# Fitting a minibinder to an archaeal MarR-type protein

A phenylalanine near the start of the target's chain offers a binder a broad, greasy ring to lean on. Around it lie more hydrophobic side chains and a scattering of charges. The target is an archaeal HTH marR-type domain-containing protein, and the binder is a helical design of 71 residues.

Target sequence: MPKKGKEIFEVFFRRKPAMILVALRQNTKNKYGSVLAKEVDCTYSHAVKILQEMEKSNLVSFQKNGRIKTIELTECGNKVAEHIEKIKTLL

Starting binder: NKIIKKVKKLVKKAVKAAKKKKKSPSLDEDAAEITRAAAILVRRAEENPELAEHLLPVLPFFLRFFERILD

This is the structural model for those sequences.
């Protein structure tokens, strides 16, 4: 039996960036870097590094809420996350 | 098929970039897993054009992440 598509996806796509984008799309509230790190099971510094690269690629933007920054998907980031969700179901 | 050819090219680049982040093939079962997963991914994209259509816009961003970010 071939492996489940979820396992193939996680091996090939280096799961943390994909999981962060999907988590951002699936939630209706703003996300914090610490919450995202916990949700995808990685360190805070690693999640911030990924989010900073996503900002450089115009996939996310940081929004200021007082002293704390939250993360929102850009239009481009939302489209990419939607494609990722479709890929997960089609694998 | 133009979409499939582009997907294959991007998958090959992504595998290459991912292998560069691993310093030694002998220590890197991930390199073998990535290569095998990539081959299966390409085969499924050949069998399912909808999968290929969703992969094409996503792969350039993941190639960028492989080049800049470790896992």

The binder's second helix lies against target Ile8, Val11 and Phe12, while its third runs from target Leu90 past His83 to Glu53. Every structure and binding effect here is computed, not measured. Mutations are always in the binder, and each round is compared with the current lead, initially the starting design.

## Round 1: Ile40Met, Asn48Leu, Glu50Pro

Together, these mutations are predicted to leave binding about the same. Met40 keeps target Ile8 and reaches Lys4, but Pro50 loosens the contact with target Leu90, which Leu48 only grazes. The starting design stays.

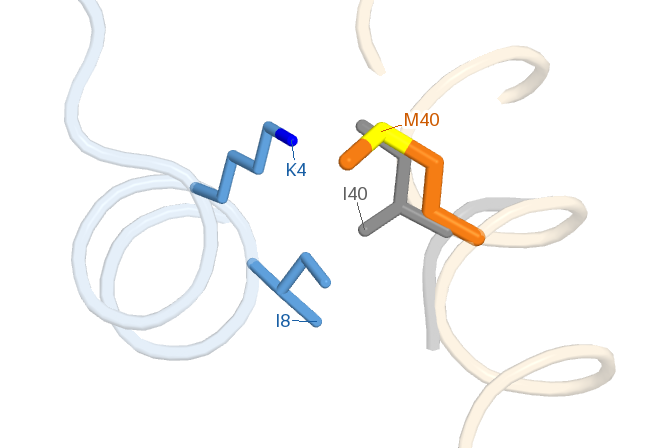
Ile40Met beside target Lys4 and Ile8, with the old side chain gray, the new one orange and target residues blue. These views use one predicted model apiece and draw its polar contacts as dashes; the discussion ignores those that don't recur across predictions.

## Round 2: Glu33Asp, Arg36Phe, Leu41Glu

The modelled interface deteriorates sharply, leaving no reliable placement for the binder. Leu41 had rested against target Phe12, whereas Glu33 and Arg36 made little contact. A charge beside that ring is the likeliest culprit, though it is not tested alone. All three are dropped.

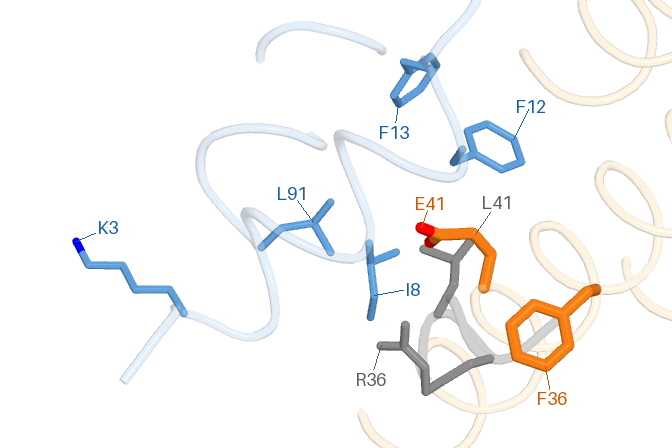
Leu41Glu and Arg36Phe, with target Ile8, Phe12, Phe13 and Leu91.

## Round 3: Ile34Val, Ala38Gly, Ile69Asn

This trio is predicted to improve binding and becomes the current lead. Val34 now meets target Phe12, while Gly38 largely lets go of it. Asn69 gives up target Ile50 and Glu53, and binder Leu70 picks up the latter. Smaller side chains may let the helix settle differently, but no single mutation can be credited.

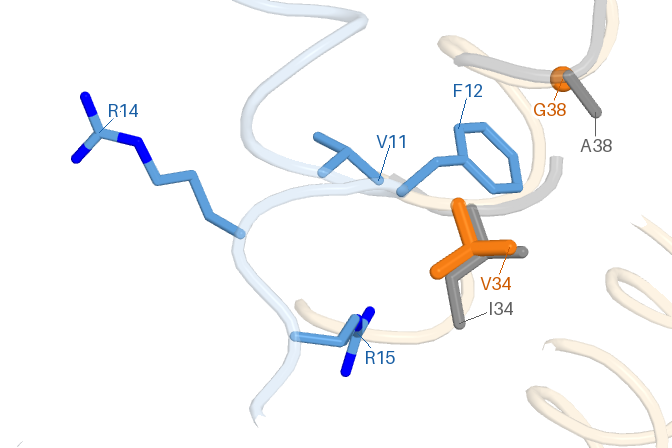
Ile34Val and Ala38Gly near target Val11, Phe12 and Arg15.

## Round 4: Val34Phe, Leu41Trp

The two aromatic replacements are predicted to impair binding, so neither is kept. Phe34 adds target Val11 and Arg15 to its Phe12 contact, and Trp41 trades target Leu91 for Phe13. Despite the wider reach, two large rings may crowd this surface.

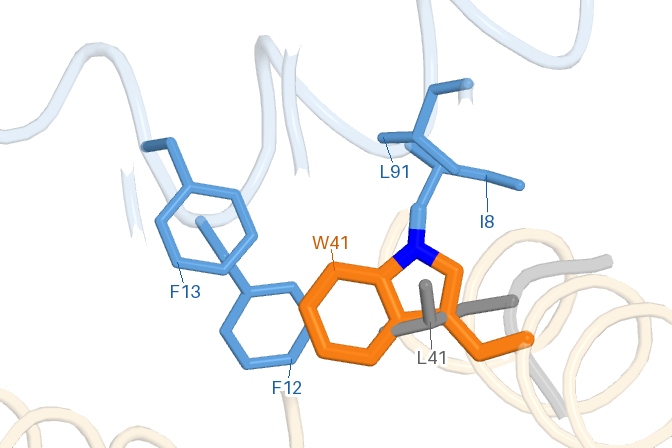
Leu41Trp among target Ile8, Phe12, Phe13 and Leu91.

## Round 5: Ile40Leu

The modelled interface holds roughly steady, and Ile40 stays. Like methionine earlier, leucine retains target Ile8 and adds Lys4, while binder Val34 and Leu41 each lose a contact. Position 40 seems to accept several medium hydrophobic shapes.

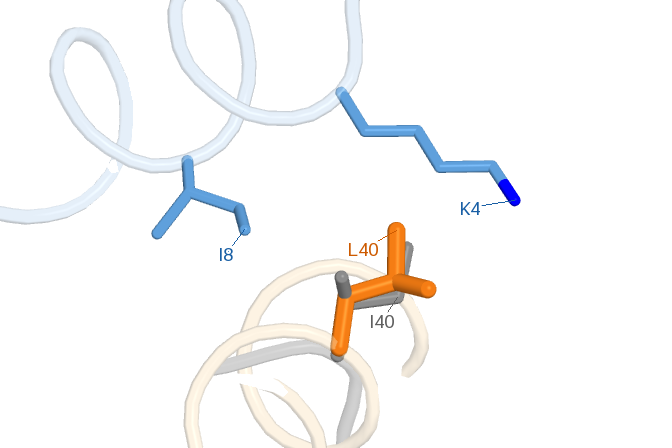
Ile40Leu next to target Lys4 and Ile8.

## Round 6: Glu33Ile

Predicted binding hardly changes. Glutamate lay against target Val11, which isoleucine merely brushes, so the greasier side chain buys no extra packing. The current lead keeps Glu33.

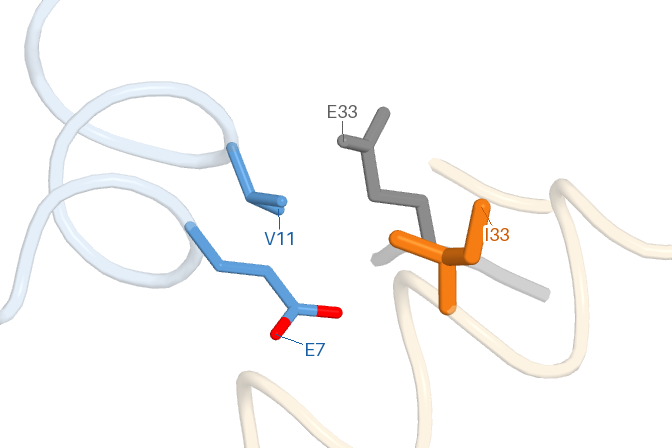
Glu33Ile with target Glu7 and Val11.

## Round 7: Leu70Met

This mutation makes little difference to the modelled interface and is set aside. In the binder's tail, methionine keeps target Glu53 and swaps Lys49 for Ile50, apparently an even trade.

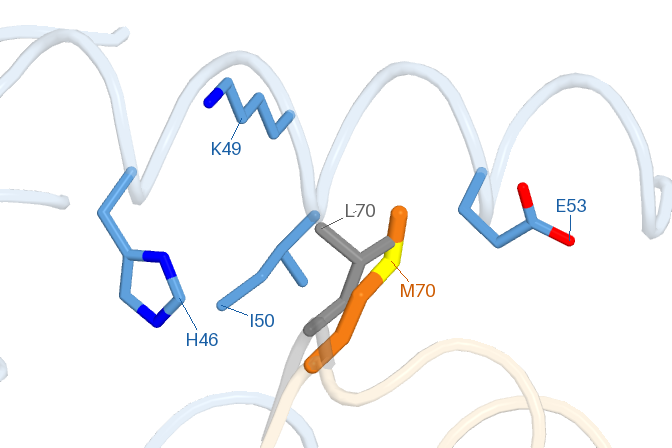
Leu70Met near target Lys49, Ile50 and Glu53.

## Round 8: Arg44Tyr

With tyrosine, the modelled interface improves, giving a new current lead. Arginine lay against target Leu91 and hydrogen-bonded to its backbone. Tyrosine forfeits that bond but spans both Leu91 and Ile8, suggesting that a ring suits this hydrophobic patch. Farther away, binder Phe61 gains target Pro17, Ala18 and Leu21, while binder Phe62 leaves target Phe13 and Ala18.

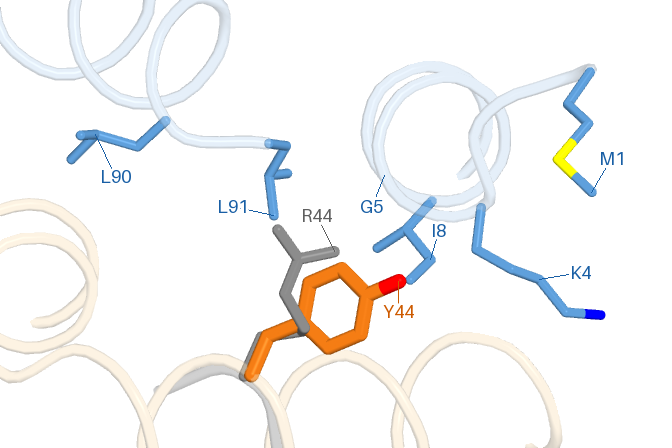
Arg44Tyr with target Lys4, Ile8, Leu90 and Leu91.

## Round 9: Phe66Tyr

One added hydroxyl is predicted to impair binding, and Phe66 is retained. Either ring touches target Arg15, so the direct contact explains little. The cost may be indirect: binder Asp30 loses its salt bridge to Arg15, and binder Phe61 slips off target Pro17 and Ala18.

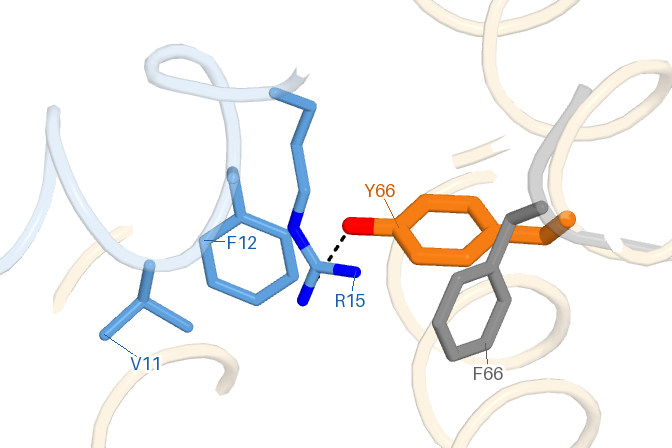
Phe66Tyr beside target Val11, Phe12 and Arg15.

## Round 10: Asp30Gln, Phe62Ser, Phe65Pro

The modelled interface deteriorates severely and the binder docks differently, so the set is discarded. Asp30 had paired with target Arg15, Phe62 had covered target Phe12 and Arg15, and Phe65 had met target Pro17, Ile50, Glu53 and Met54. The replacements keep none of this, and proline may also distort the third helix.

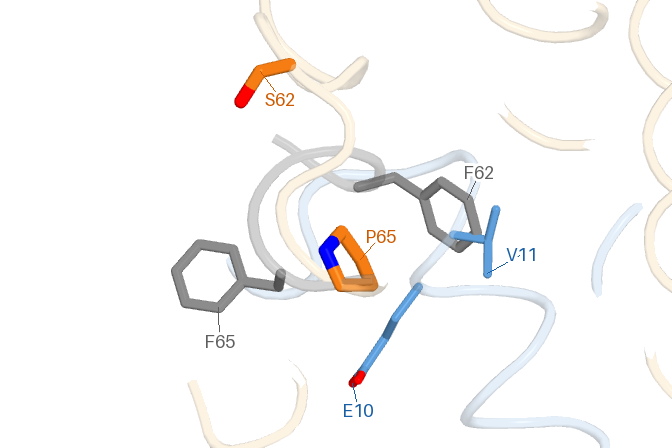
Phe65Pro and Phe62Ser near target Glu10 and Val11, with the old binder laid onto the new pose.

## Round 11: Lys13Gln, Leu55Ala

The pair is predicted to improve binding and joins the current lead. Binder position 13 has no lasting target contact either way. Alanine at 55 mostly withdraws from target Phe13 and Ile87, and binder Leu41 now reaches Phe13. Two salt bridges appear, from binder Glu33 to target Arg15 and from binder Arg36 to target Glu7. Less bulk may allow a better fit, though the two mutations are not separated.

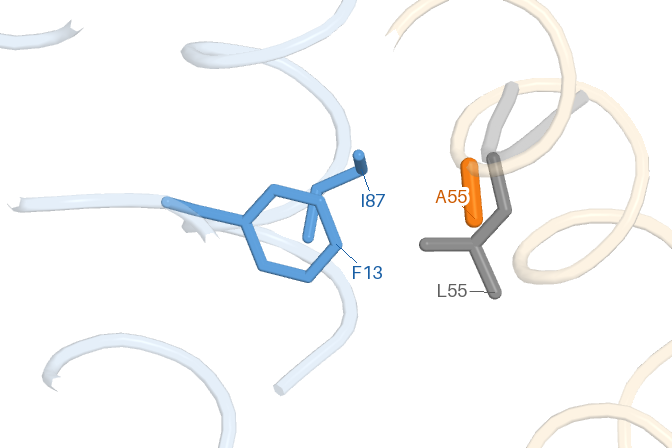
Leu55Ala facing target Phe13 and Ile87.

## Round 12: Val42Ala, Phe65Met

Here the prediction is a large loss of binding, and both mutations are dropped. Position 42 stays clear of the target. Met65 keeps target Pro17 and Glu53 but loses Ile50, Met54 and Leu59, probably because a slender chain cannot fill the ring's space. An effect of Ala42 on the binder's fold remains possible.

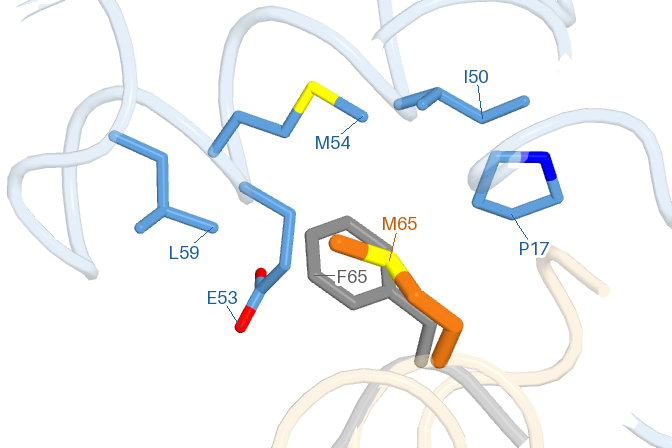
Phe65Met among target Pro17, Ile50, Glu53, Met54 and Leu59.

## Round 13: Phe65Met, Phe66Tyr, Arg68Ala

This combination is predicted to impair binding heavily. Met65 sheds the same three contacts, and Ala68 removes a salt bridge to target Glu53. Tyr66 gains a hydrogen bond to the backbone of target Phe12 and touches Arg14, apparently too little to compensate. The current lead stands.

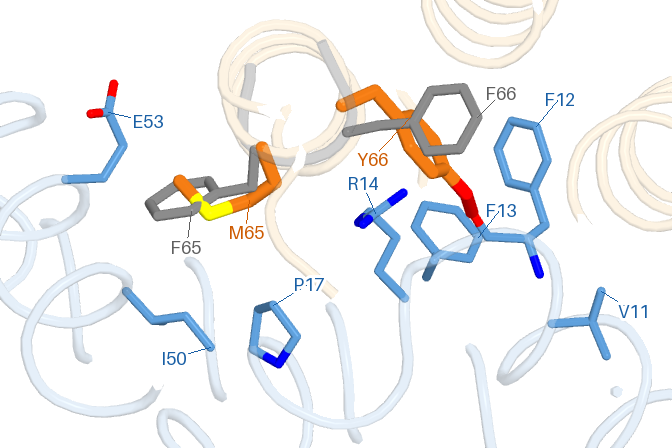
Phe65Met and Phe66Tyr with target Phe12, Arg14, Pro17, Ile50 and Glu53.

## Round 14: Ala37Trp, Tyr44His, Glu50Arg

The modelled interface deteriorates greatly, and none of the three survives. Ala37 sat against target Val11 and Phe12; tryptophan loses Phe12 and extends toward Glu7 and Glu10, perhaps for lack of room. His44 no longer reaches target Leu91, while Arg50 preserves the contact with target Leu90.

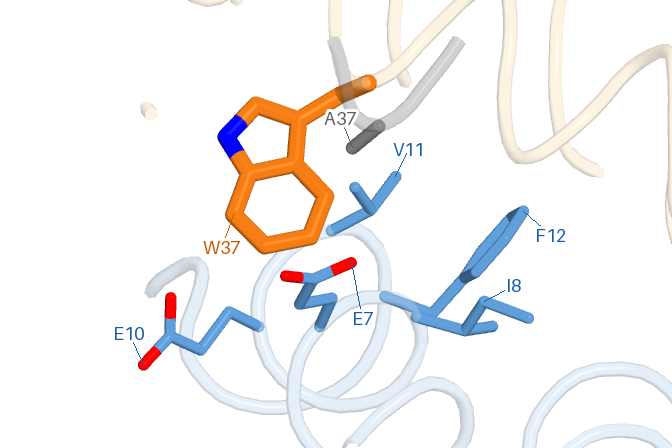
Ala37Trp with target Glu7, Glu10, Val11 and Phe12.

## Round 15: Phe62Thr, Phe65Met, Asp71Gln

Predicted binding falls steeply, so these are left behind too. The binder adopts another pose, where none of the three holds on to the target. Both rings' packing disappears, along with Asp71's salt bridge to target Arg15 and its backbone hydrogen bond to target Lys16.

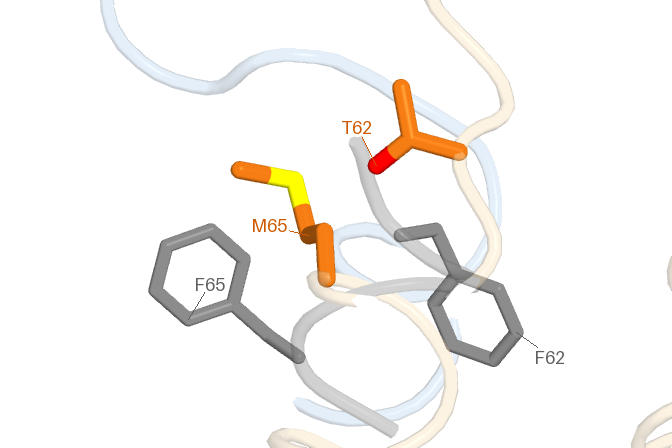
Phe65Met and Phe62Thr, with the old binder laid onto the new pose and no target residue close enough to draw.

## Round 16: Asp30Ser

This single mutation is predicted to impair binding severely, and Asp30 stays. Short, neutral serine loses the salt bridge to target Arg15, and binder Glu33's bridge to that arginine vanishes too. Asp30 seems to hold a small charged network together.

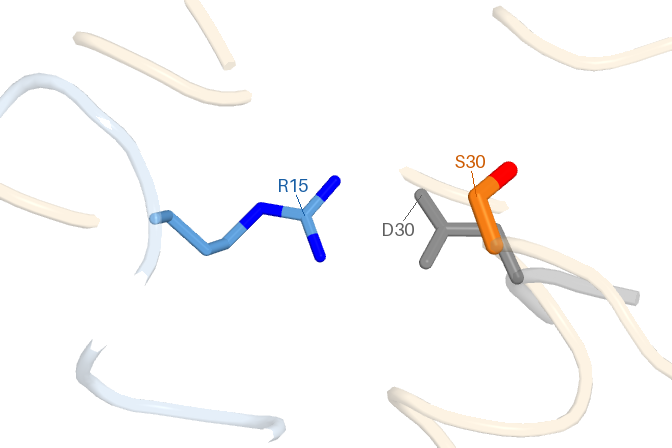
Asp30Ser beside target Arg15.

## Round 17: Tyr44Asp, Phe62Asn

The modelled interface deteriorates drastically, and the pair is rejected. Tyr44 had covered target Lys4, Ile8 and Leu91; in a different pose, Asp44 hydrogen-bonds to target His83 instead. Asn62 finds no stable partner. Small polar groups seem poor substitutes for these rings.

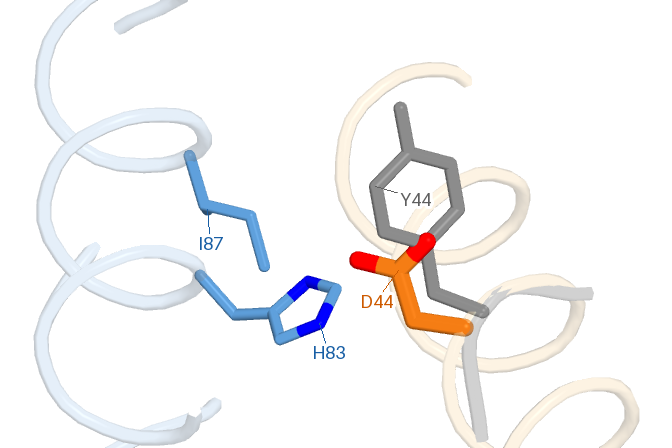
Tyr44Asp near target His83 and Ile87, with the old binder laid onto the new pose.

## What this target wants

The best design comes from round 11 and carries Lys13Gln, Ile34Val, Ala38Gly, Arg44Tyr, Leu55Ala and Ile69Asn. It is predicted to bind far better than the starting design, with a confidently modelled interface.

Final binder: NKIIKKVKKLVKQAVKAAKKKKKSPSLDEDAAEVTRAGAILVRYAEENPELAEHALPVLPFFLRFFERNLD

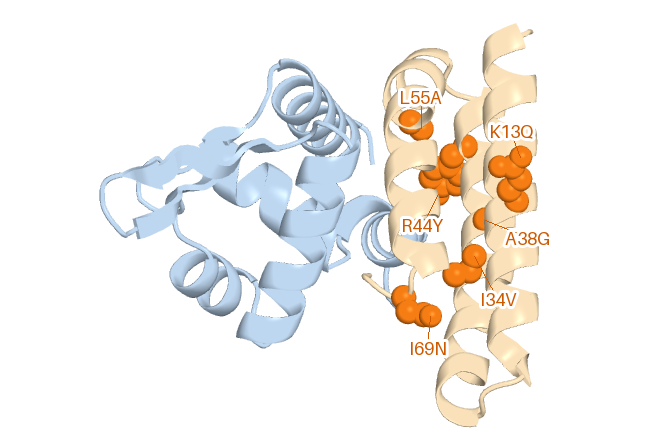
The final complex, with the target pale blue, the binder pale orange and side chains that differ from the start as orange spheres.

The predictions favor a hydrophobic face built around binder rings: Tyr44 across target Ile8 and Leu91, Phe62 on target Phe12, and Phe61 and Phe65 around target Pro17, Met54 and Leu59. Beside target Phe12 they favor modest side chains, namely Val34, Ala37 and Leu41, with little bulk at binder positions 38 and 55. Binder positions 40 and 70 tolerate similar hydrophobic replacements.

Charges complete the modelled interface. Binder Asp30 has the clearest support, and it joins Glu33 and Asp71 around target Arg15. Binder Arg36 pairs with target Glu7, and binder Arg64 and Arg68 with target Glu53. Binder His54, never mutated, hydrogen-bonds to target His83.

The predictions argue against removing Asp30's charge or putting tyrosine at 66. Judging from combined mutations, they also discourage large rings at 34, 37 and 41, a charge at 41, and replacing the aromatic side chains at 44, 62 and 65 with smaller or more polar ones.